# Point mutations in an antibody Fv against a bacterial carboxymuconolactone decarboxylase-like protein

Target sequence: MKHHKIVSNARELFGDIAPTFVRYSEEVLFEDVWRREQLSLRERSLLTVSALVAGGLTEQLHYHLHLAQENGLTEEELIEAMTHLAFYAGWPRAAAAIQVAKDVFQGNTEG

Starting Fv: VH: QVQLQESGPGLVKPSQTLSLTCSFSGFPLNTNAIRIGWIRQPSGKGLEWLAYIQADDKTFYNPSLKSRLTISKDTSKNQVSLKITSVTAADTAVYFCARFFYFSIDYWGQGTLVTVSS VL: DIQMTQSTSSLSASVGDRVTITCRASQRLYGLVAWYQQKPGKAVKLLIYYASQLESGVPSRFSGSGSGTDYTLTISSLQQEDFATYFCQQYYRLPPTFGQGTKLEIK

Co-folded model of the target and the binder:
Amino acid sequence: MKHHKIVSNARELFGDIAPTFVRYSEEVLFEDVWRREQLSLRERSLLTVSALVAGGLTEQLHYHLHLAQENGLTEEELIEAMTHLAFYAGWPRAAAAIQVAKDVFQGNTEG
Amino acid sequence: QVQLQESGPGLVKPSQTLSLTCSFSGFPLNTNAIRIGWIRQPSGKGLEWLAYIQADDKTFYNPSLKSRLTISKDTSKNQVSLKITSVTAADTAVYFCARFFYFSIDYWGQGTLVTVSS
Amino acid sequence: DIQMTQSTSSLSASVGDRVTITCRASQRLYGLVAWYQQKPGKAVKLLIYYASQLESGVPSRFSGSGSGTDYTLTISSLQQEDFATYFCQQYYRLPPTFGQGTKLEIK
Repeated sequence: MKHHKIVSNARELFGDIAPTFVRYSEEVLFEDVWRREQLSLRERSLLTVSALVAGGLTEQLHYHLHLAQENGLTEEELIEAMTHLAFYAGWPRAAAAIQVAKDVFQGNTEG
Repeated sequence: QVQLQESGPGLVKPSQTLSLTCSFSGFPLNTNAIRIGWIRQPSGKGLEWLAYIQADDKTFYNPSLKSRLTISKDTSKNQVSLKITSVTAADTAVYFCARFFYFSIDYWGQGTLVTVSS
Repeated sequence: DIQMTQSTSSLSASVGDRVTITCRASQRLYGLVAWYQQKPGKAVKLLIYYASQLESGVPSRFSGSGSGTDYTLTISSLQQEDFATYFCQQYYRLPPTFGQGTKLEIK
């Protein structure tokens, strides 16, 4: 199955000011850690989305919800994960994540 | 090798239904990450996405045209078809079949010109 | 719908020039931008995805950059085969939308 090269959005955010941070994100995190077979891409995306939700890191969530879908997570599964996390990470963080999901998924509705 | 080939009528009269077929090869349509769909380019104008369909038959349409569009597939023939009803001169365009990986397009067909003329 | 604007519709350049083509979105795209090359009589080709990632088989003289609403395609040393029309596309949400195109012509 085709997969695009998995990349961080760190270059968009920090490319001019933090080139070493961006290089490590691209070369170590996405080209090594994300490629390790102990977890599938699907599992890694679910883990990453969950960490972003729990940390309230909605800026990075826009990119990672798209990547999660490319890695085989459905919109329903991602909403379920956020709903689950409301009870562990707090209701306001889950709600903020669901708002991001609403924006991202708006274009994925059935015709 | 991935290939997409459009087939269409060339000329369609106003008010009729435009039917297009895309024959694809070199990959299976067996995952919802891959979609096959249609983009058009009217002469001297930009590209406009029309519709795509994924392996489980879920369909997605441009809201501005949704009432006139029907996309379908025939998995046994490796074909995806588009119908556009009630055509006008505004539907004159080159129509491209395209393979989407989610929303970006990694392969395009050559395009087929359809002219709507009385 | 998210509007994608390529302010330059036509650009003249010579072989060997560095060329930059810009694209502006009506809202933030979070790097979910692709660039395409269109030549008459040829299938459209994907050049760049995720704003900056080179598609397999695309020459390294092509590069992409940008963030937020502003994205660019750069050709570092223009070759004869690079005279074409270039489109940006957002894929942050449906419908995917395209810039109007920038035609790169020989000077």

The target was a bacterial carboxymuconolactone decarboxylase-like domain-containing protein. The starting Fv covered a helical face bearing target Glu59, His62, Tyr63, His66, Gln69 and Glu70, along with the target's N-terminal segment (Met1 to Val7) and C-terminal end (Asp103 to Gly111). Numbering is sequential along each chain and follows no antibody scheme.

No experiments stand behind these structures or binding outcomes; all are predictions. Each mutant was made from, and compared with, the best design at that point, called the template.

## Light-chain Tyr92Asn

Light-chain Tyr92Asn greatly worsened predicted binding. In the template, this CDR-L3 tyrosine lay against target His62, His66 and Val104, with a hydrogen bond to His62 and another from its backbone to His66. The mutant could not be placed reliably on the target. Asparagine can form hydrogen bonds, but probably could not replace the broad surface of the ring.

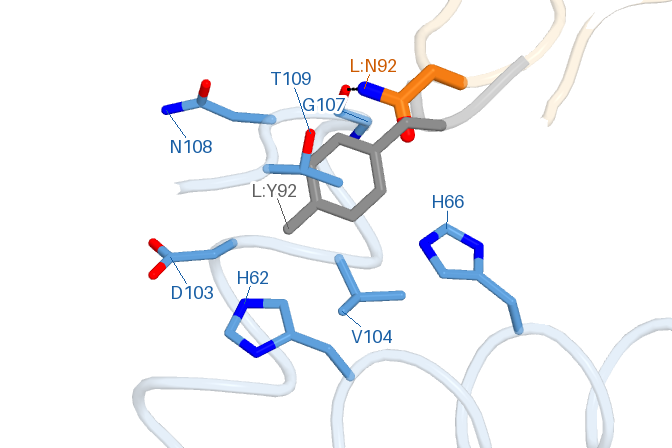
Light-chain Tyr92Asn, with the old side chain in gray, the new one in orange, and target residues including His62, His66 and Val104 in blue. Here and below, any dashes link polar atoms that lie close in one sampled model; a bond that most other predictions lack is treated as absent in the text.

## Heavy-chain Phe103Tyr

The heavy-chain Phe103Tyr mutant was predicted to be less able to bind the target. The CDR-H3 phenylalanine had touched target His66 and Asn108, and no dependable complex emerged for the mutant. Tyrosine adds only a hydroxyl, so the site may have lacked either the room or a polar partner for that group.

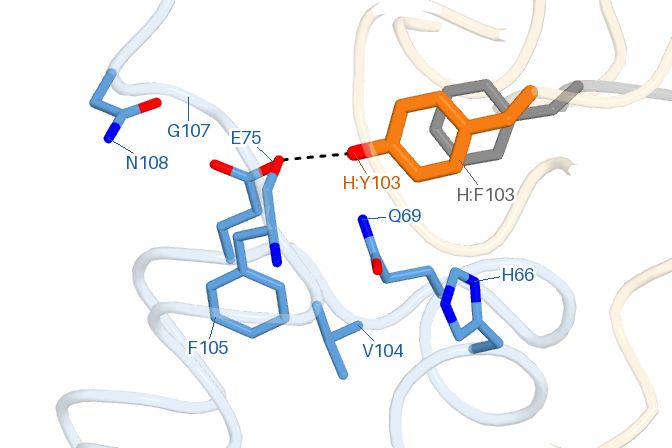
Heavy-chain Phe103Tyr near target His66, Gln69 and Asn108.

## Heavy-chain Tyr102His

With heavy-chain Tyr102His, the Fv ranked below the template in predicted binding. This CDR-H3 tyrosine had rested on target Gln69 and Glu70 and hydrogen-bonded to their backbone. The mutant's binding mode was uncertain, but the shorter imidazole may have fitted this stretch of helix less well.

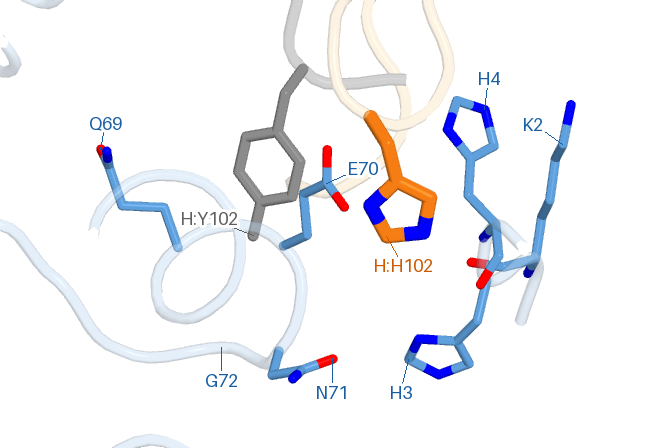
Heavy-chain Tyr102His, overlaid on the template's pose, beside target Gln69 and Glu70.

## Light-chain Tyr92Thr

Light-chain Tyr92Thr sharply reduced computed binding, and the mutant had no well-defined position on the target. Threonine retains a hydroxyl, but on a short, branched side chain unlikely to span target His62, His66 and Val104. As with asparagine, polarity appeared to be no substitute for the ring.

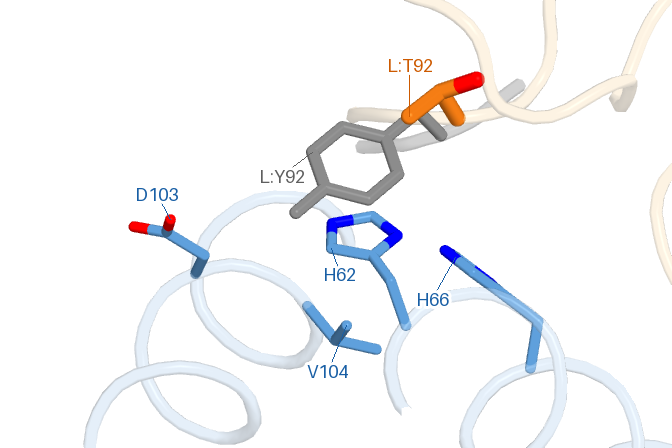
Light-chain Tyr92Thr with target His62, His66, Asp103 and Val104.

## Light-chain Tyr50Asp

The light-chain Tyr50Asp mutant was expected to bind less well than the template. In CDR-L2, Tyr50 had contacted target Val7 and Tyr63 and formed a hydrogen bond with target Glu70. No trustworthy arrangement was found for the mutant. Aspartate presumably gave up the nonpolar contacts while bringing a negative charge toward that glutamate.

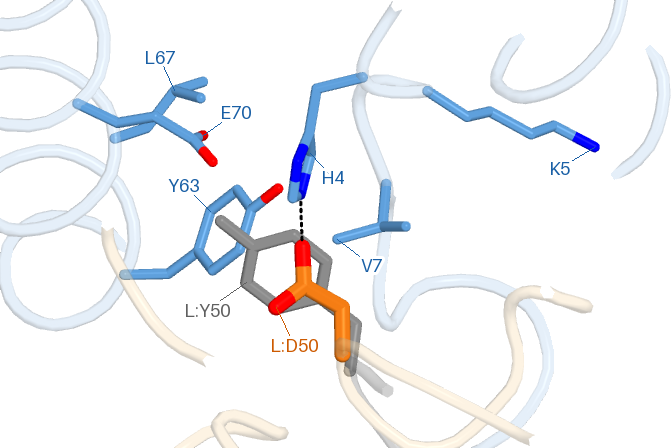
Light-chain Tyr50Asp near target Val7, Tyr63 and Glu70.

## Light-chain Tyr50Leu

With light-chain Tyr50Leu, predicted binding fell far below that of the template. The mutant's contacts could not be assigned with confidence. Leucine is nonpolar but lacks both the flat ring and the hydroxyl that reached target Glu70, which suggested that hydrophobicity alone was insufficient. The contacts did not explain why it fared worse than aspartate.

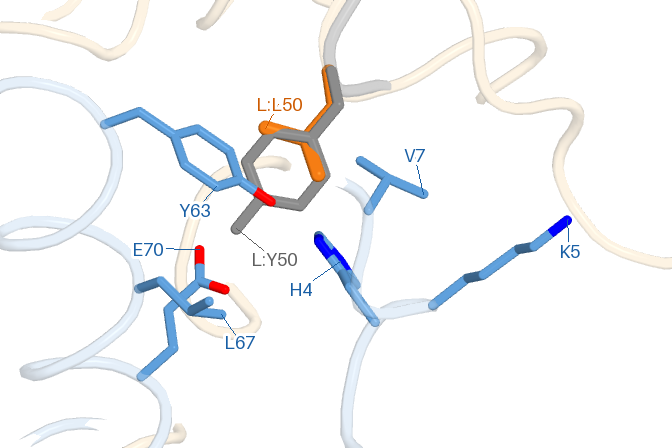
Light-chain Tyr50Leu, overlaid on the template's pose, with target Val7, Tyr63 and Glu70.

## Light-chain Gln53Glu

Light-chain Gln53Glu severely weakened modelled binding. The CDR-L2 glutamine had leaned on target Val7, and the mutant settled into no reliable pose. Because the two side chains are nearly identical in shape, the likely cause was the added charge or the loss of the amide's hydrogen-bond donor.

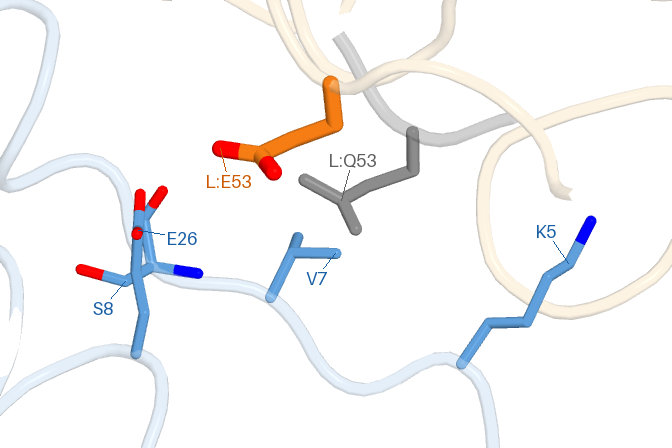
Light-chain Gln53Glu with target Lys5, Val7, Ser8 and Glu26.

## Light-chain Leu94Arg

The light-chain Leu94Arg mutant was predicted to be better able to bind the target, and it became the template. Leucine at this CDR-L3 position had contacted only target Gly107. Arginine formed a salt bridge with target Glu75 and lay along target Asn108, to which it also hydrogen-bonded. Its length and charged tip probably helped by engaging polar partners that leucine could not use.

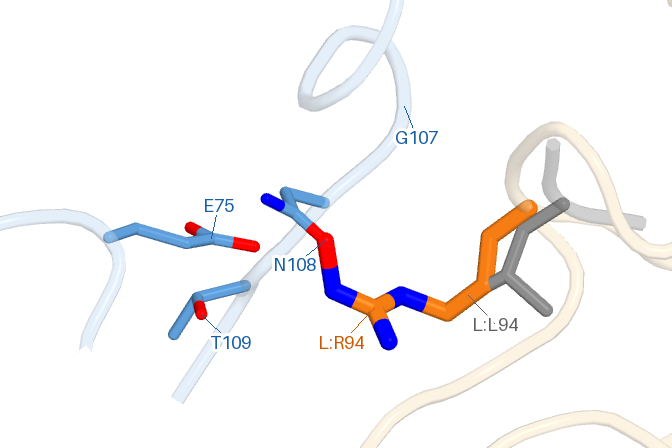
Light-chain Leu94Arg with target Glu75, Gly107, Asn108 and Thr109.

## Heavy-chain Phe101Asp

With heavy-chain Phe101Asp, the Fv ranked far below the template as a predicted binder. The CDR-H3 phenylalanine had lain across target Lys2, His3 and His4, and the mutant yielded no convincing complex. In this template's pose, the ring may have been needed to hold the target's N-terminal segment.

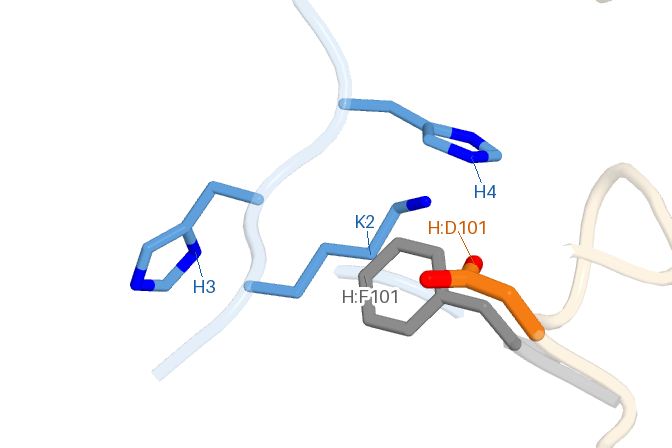
Heavy-chain Phe101Asp, overlaid on the template's pose, beside target Lys2, His3 and His4.

## Light-chain Tyr91Thr

Light-chain Tyr91Thr improved predicted binding and was carried forward with Leu94Arg. Both the old and the new CDR-L3 residue only grazed target His66, but the Fv shifted on the target. Heavy-chain Arg35 gained a salt bridge with target Glu70, and heavy-chain Phe101 and Tyr102 came against target Lys5.

In exchange, target Lys2 lost its contact with heavy-chain Phe101 and its salt bridge with heavy-chain Asp106, and light-chain Tyr49 lost packing against target His4. The benefit therefore seemed indirect, with the smaller side chain perhaps allowing the Fv to seat differently.

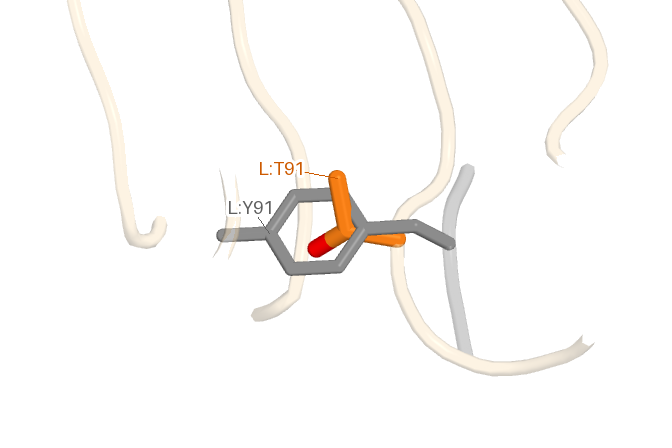
Light-chain Tyr91Thr, with no target residue near enough to be drawn.

## Heavy-chain Phe101Asp on the light-chain Tyr91Thr + Leu94Arg template

On this template, the heavy-chain Phe101Asp mutant was predicted to bind far better, and the mutation was kept. Phenylalanine had been touching target His3, His4 and Lys5. Aspartate formed a salt bridge with Lys5 and sat against target Glu70 despite their like charges.

Elsewhere, heavy-chain Ala33 met target Glu70, heavy-chain Pro63 met target Asn108, and heavy-chain Lys58 paired with target Glu76. The bridge from heavy-chain Arg35 to target Glu70 disappeared, as did the contacts of heavy-chain Tyr102 with target His4 and Lys5. The same mutation had thus given opposite outcomes on templates differing only at light-chain position 91. The shifted pose plausibly turned the ring from a support into an obstacle.

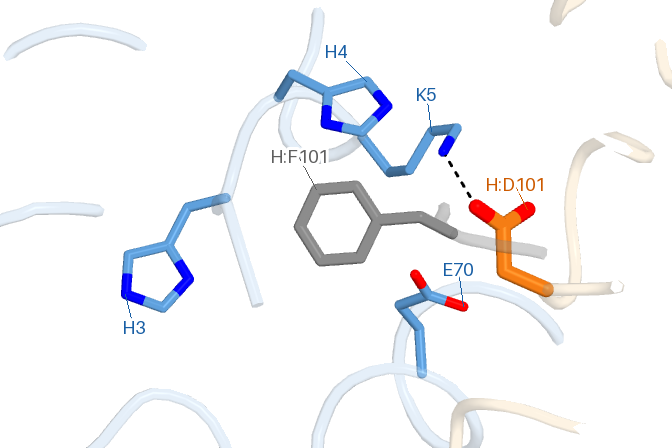
Heavy-chain Phe101Asp with target His3, His4, Lys5 and Glu70.

## Light-chain Tyr49Trp

With light-chain Tyr49Trp, the Fv ranked alongside the template in predicted binding, and the mutation was not kept. This framework tyrosine had contacted target His4 and Lys5 and hydrogen-bonded to the His4 backbone. Tryptophan instead covered target Lys5 and Val7, while heavy-chain Asp101 gained a salt bridge with target Lys2. The gains and losses apparently balanced.

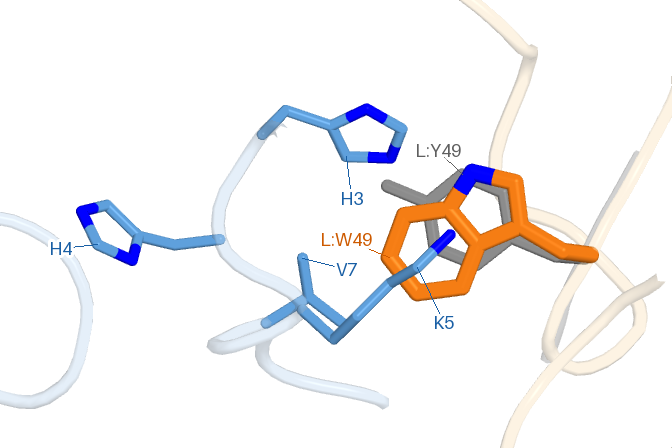
Light-chain Tyr49Trp with target His3, His4, Lys5 and Val7.

## Light-chain Tyr92Ala

Light-chain Tyr92Ala worsened computed binding. Tyrosine had packed against target His62, Asp103 and Val104, with its hydrogen bonds to His62 and His66 intact, whereas alanine scarcely reached target His66 and Val104.

New contacts appeared between heavy-chain Lys58 and target Glu75, light-chain Leu32 and target His62, and light-chain Arg94 and the backbone of target Phe105. However, heavy-chain Trp49, Thr59 and Phe60 lost contacts with the target's tail, from Thr109 to Gly111. The rearrangement evidently did not make up for the missing ring.

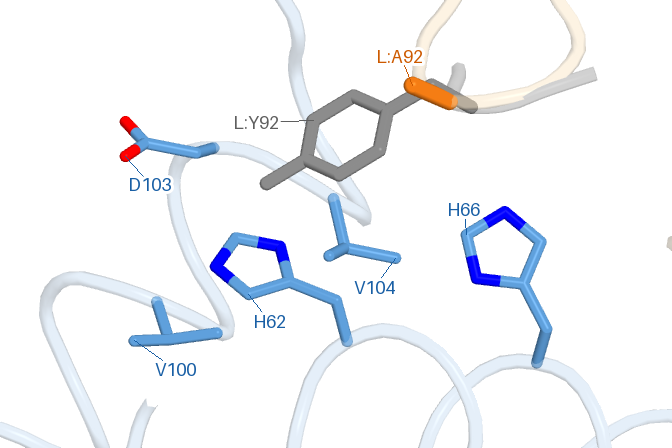
Light-chain Tyr92Ala near target His62, His66, Asp103 and Val104.

## Heavy-chain Tyr102Gln

The heavy-chain Tyr102Gln mutant was expected to bind about as well as the template, which was retained. Glutamine preserved the packing with target His66, Gln69 and Glu70 and the backbone hydrogen bond to Glu70, and it added a hydrogen bond to His66. Heavy-chain Ser104 gained a hydrogen bond to target Lys5, while the backbone of light-chain Thr91 lost its bond to target His66.

A ring therefore seemed dispensable here. Flexible glutamine may have followed the helix better than histidine had, although the two were tested on different templates.

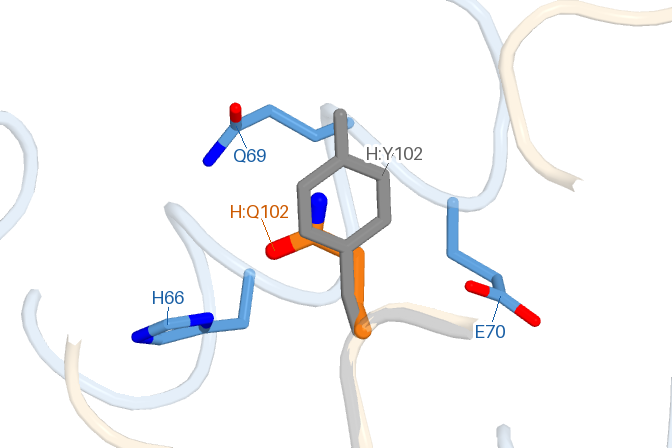
Heavy-chain Tyr102Gln with target His66, Gln69 and Glu70.

## Light-chain Tyr30Lys

With light-chain Tyr30Lys, predicted binding dropped far below that of the template. The CDR-L1 tyrosine had rested against target Glu59 and His62, and the mutant could not be positioned with confidence. Lysine might seem suited to the glutamate, but light-chain Arg28 already paired with it, and a further charge probably could not offset the lost packing.

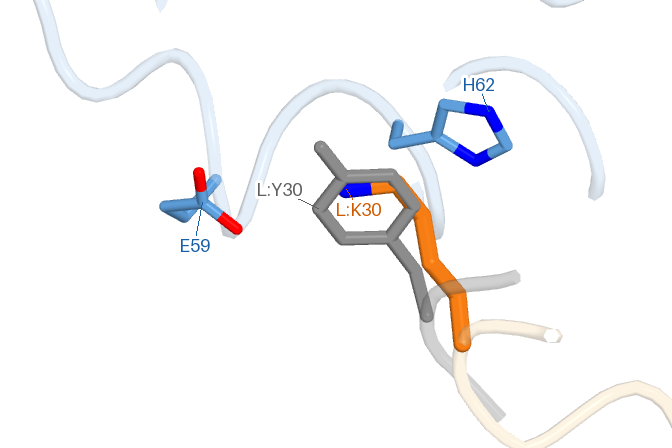
Light-chain Tyr30Lys with target Glu59 and His62.

## Heavy-chain Asp101Ser

Heavy-chain Asp101Ser left predicted binding about the same, so aspartate stayed in the template. Serine made only marginal contact with target Glu70, removing both the salt bridge to target Lys5 and the close approach of like charges. Light-chain Pro95 gained a contact with target Thr109, and light-chain Tyr49 lost its hold on target His4. The earlier gain from Phe101Asp may therefore have owed more to removing the ring than to adding a charge.

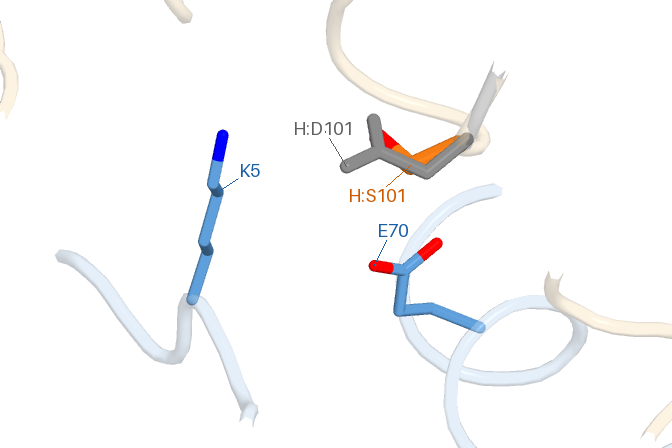
Heavy-chain Asp101Ser with target Lys5 and Glu70.

## Light-chain Tyr30Gln

The light-chain Tyr30Gln mutant was predicted to be much less able to bind, and its placement on the target was unresolved. Since neutral glutamine also fared badly, charge alone was unlikely to explain the lysine result. Both mutations removed the aromatic face that had covered target Glu59 and His62.

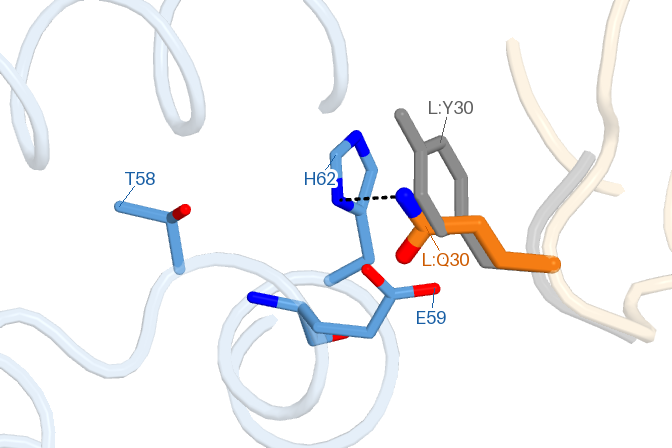
Light-chain Tyr30Gln with target Thr58, Glu59 and His62.

## Light-chain Tyr91Thr + light-chain Leu94Arg + heavy-chain Phe101Asp

The best design carried these three mutations. It ranked far above the starting Fv in predicted binding, and its interface was modelled with confidence.

Final Fv: VH: QVQLQESGPGLVKPSQTLSLTCSFSGFPLNTNAIRIGWIRQPSGKGLEWLAYIQADDKTFYNPSLKSRLTISKDTSKNQVSLKITSVTAADTAVYFCARFDYFSIDYWGQGTLVTVSS VL: DIQMTQSTSSLSASVGDRVTITCRASQRLYGLVAWYQQKPGKAVKLLIYYASQLESGVPSRFSGSGSGTDYTLTISSLQQEDFATYFCQQTYRRPPTFGQGTKLEIK

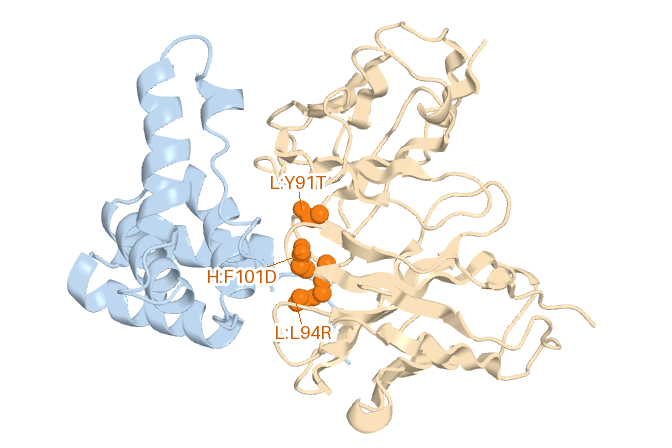
The whole final complex, with the target in pale blue, the Fv in pale orange, and light-chain Thr91, light-chain Arg94 and heavy-chain Asp101 as orange spheres.

## What the predictions favored

The predictions favored aromatic side chains against the target helix running from Glu59 to Glu70. Light-chain Tyr30 and Tyr92 both packed against target His62, light-chain Tyr50 covered target Val7 and Tyr63, and heavy-chain Phe103 ended up among target Lys5, Tyr63, His66, Leu67 and Glu70. Around this core, they favored a long, positive side chain at light-chain 94 to reach target Glu75, and neutral glutamine at light-chain 53 beside target Val7.

Threonine was preferred to tyrosine at light-chain 91. With it in place, heavy-chain 101 was best small and polar, whether aspartate or serine. In that setting, light-chain 49 also accepted tryptophan and heavy-chain 102 accepted glutamine, without predicted gain.

The changes to avoid were non-aromatic residues at light-chain 30, 50 or 92, glutamate at light-chain 53 and, at least in the starting pose, histidine at heavy-chain 102 or an added hydroxyl at heavy-chain 103. Aspartate at heavy-chain 101 was also disfavored while light-chain 91 remained tyrosine.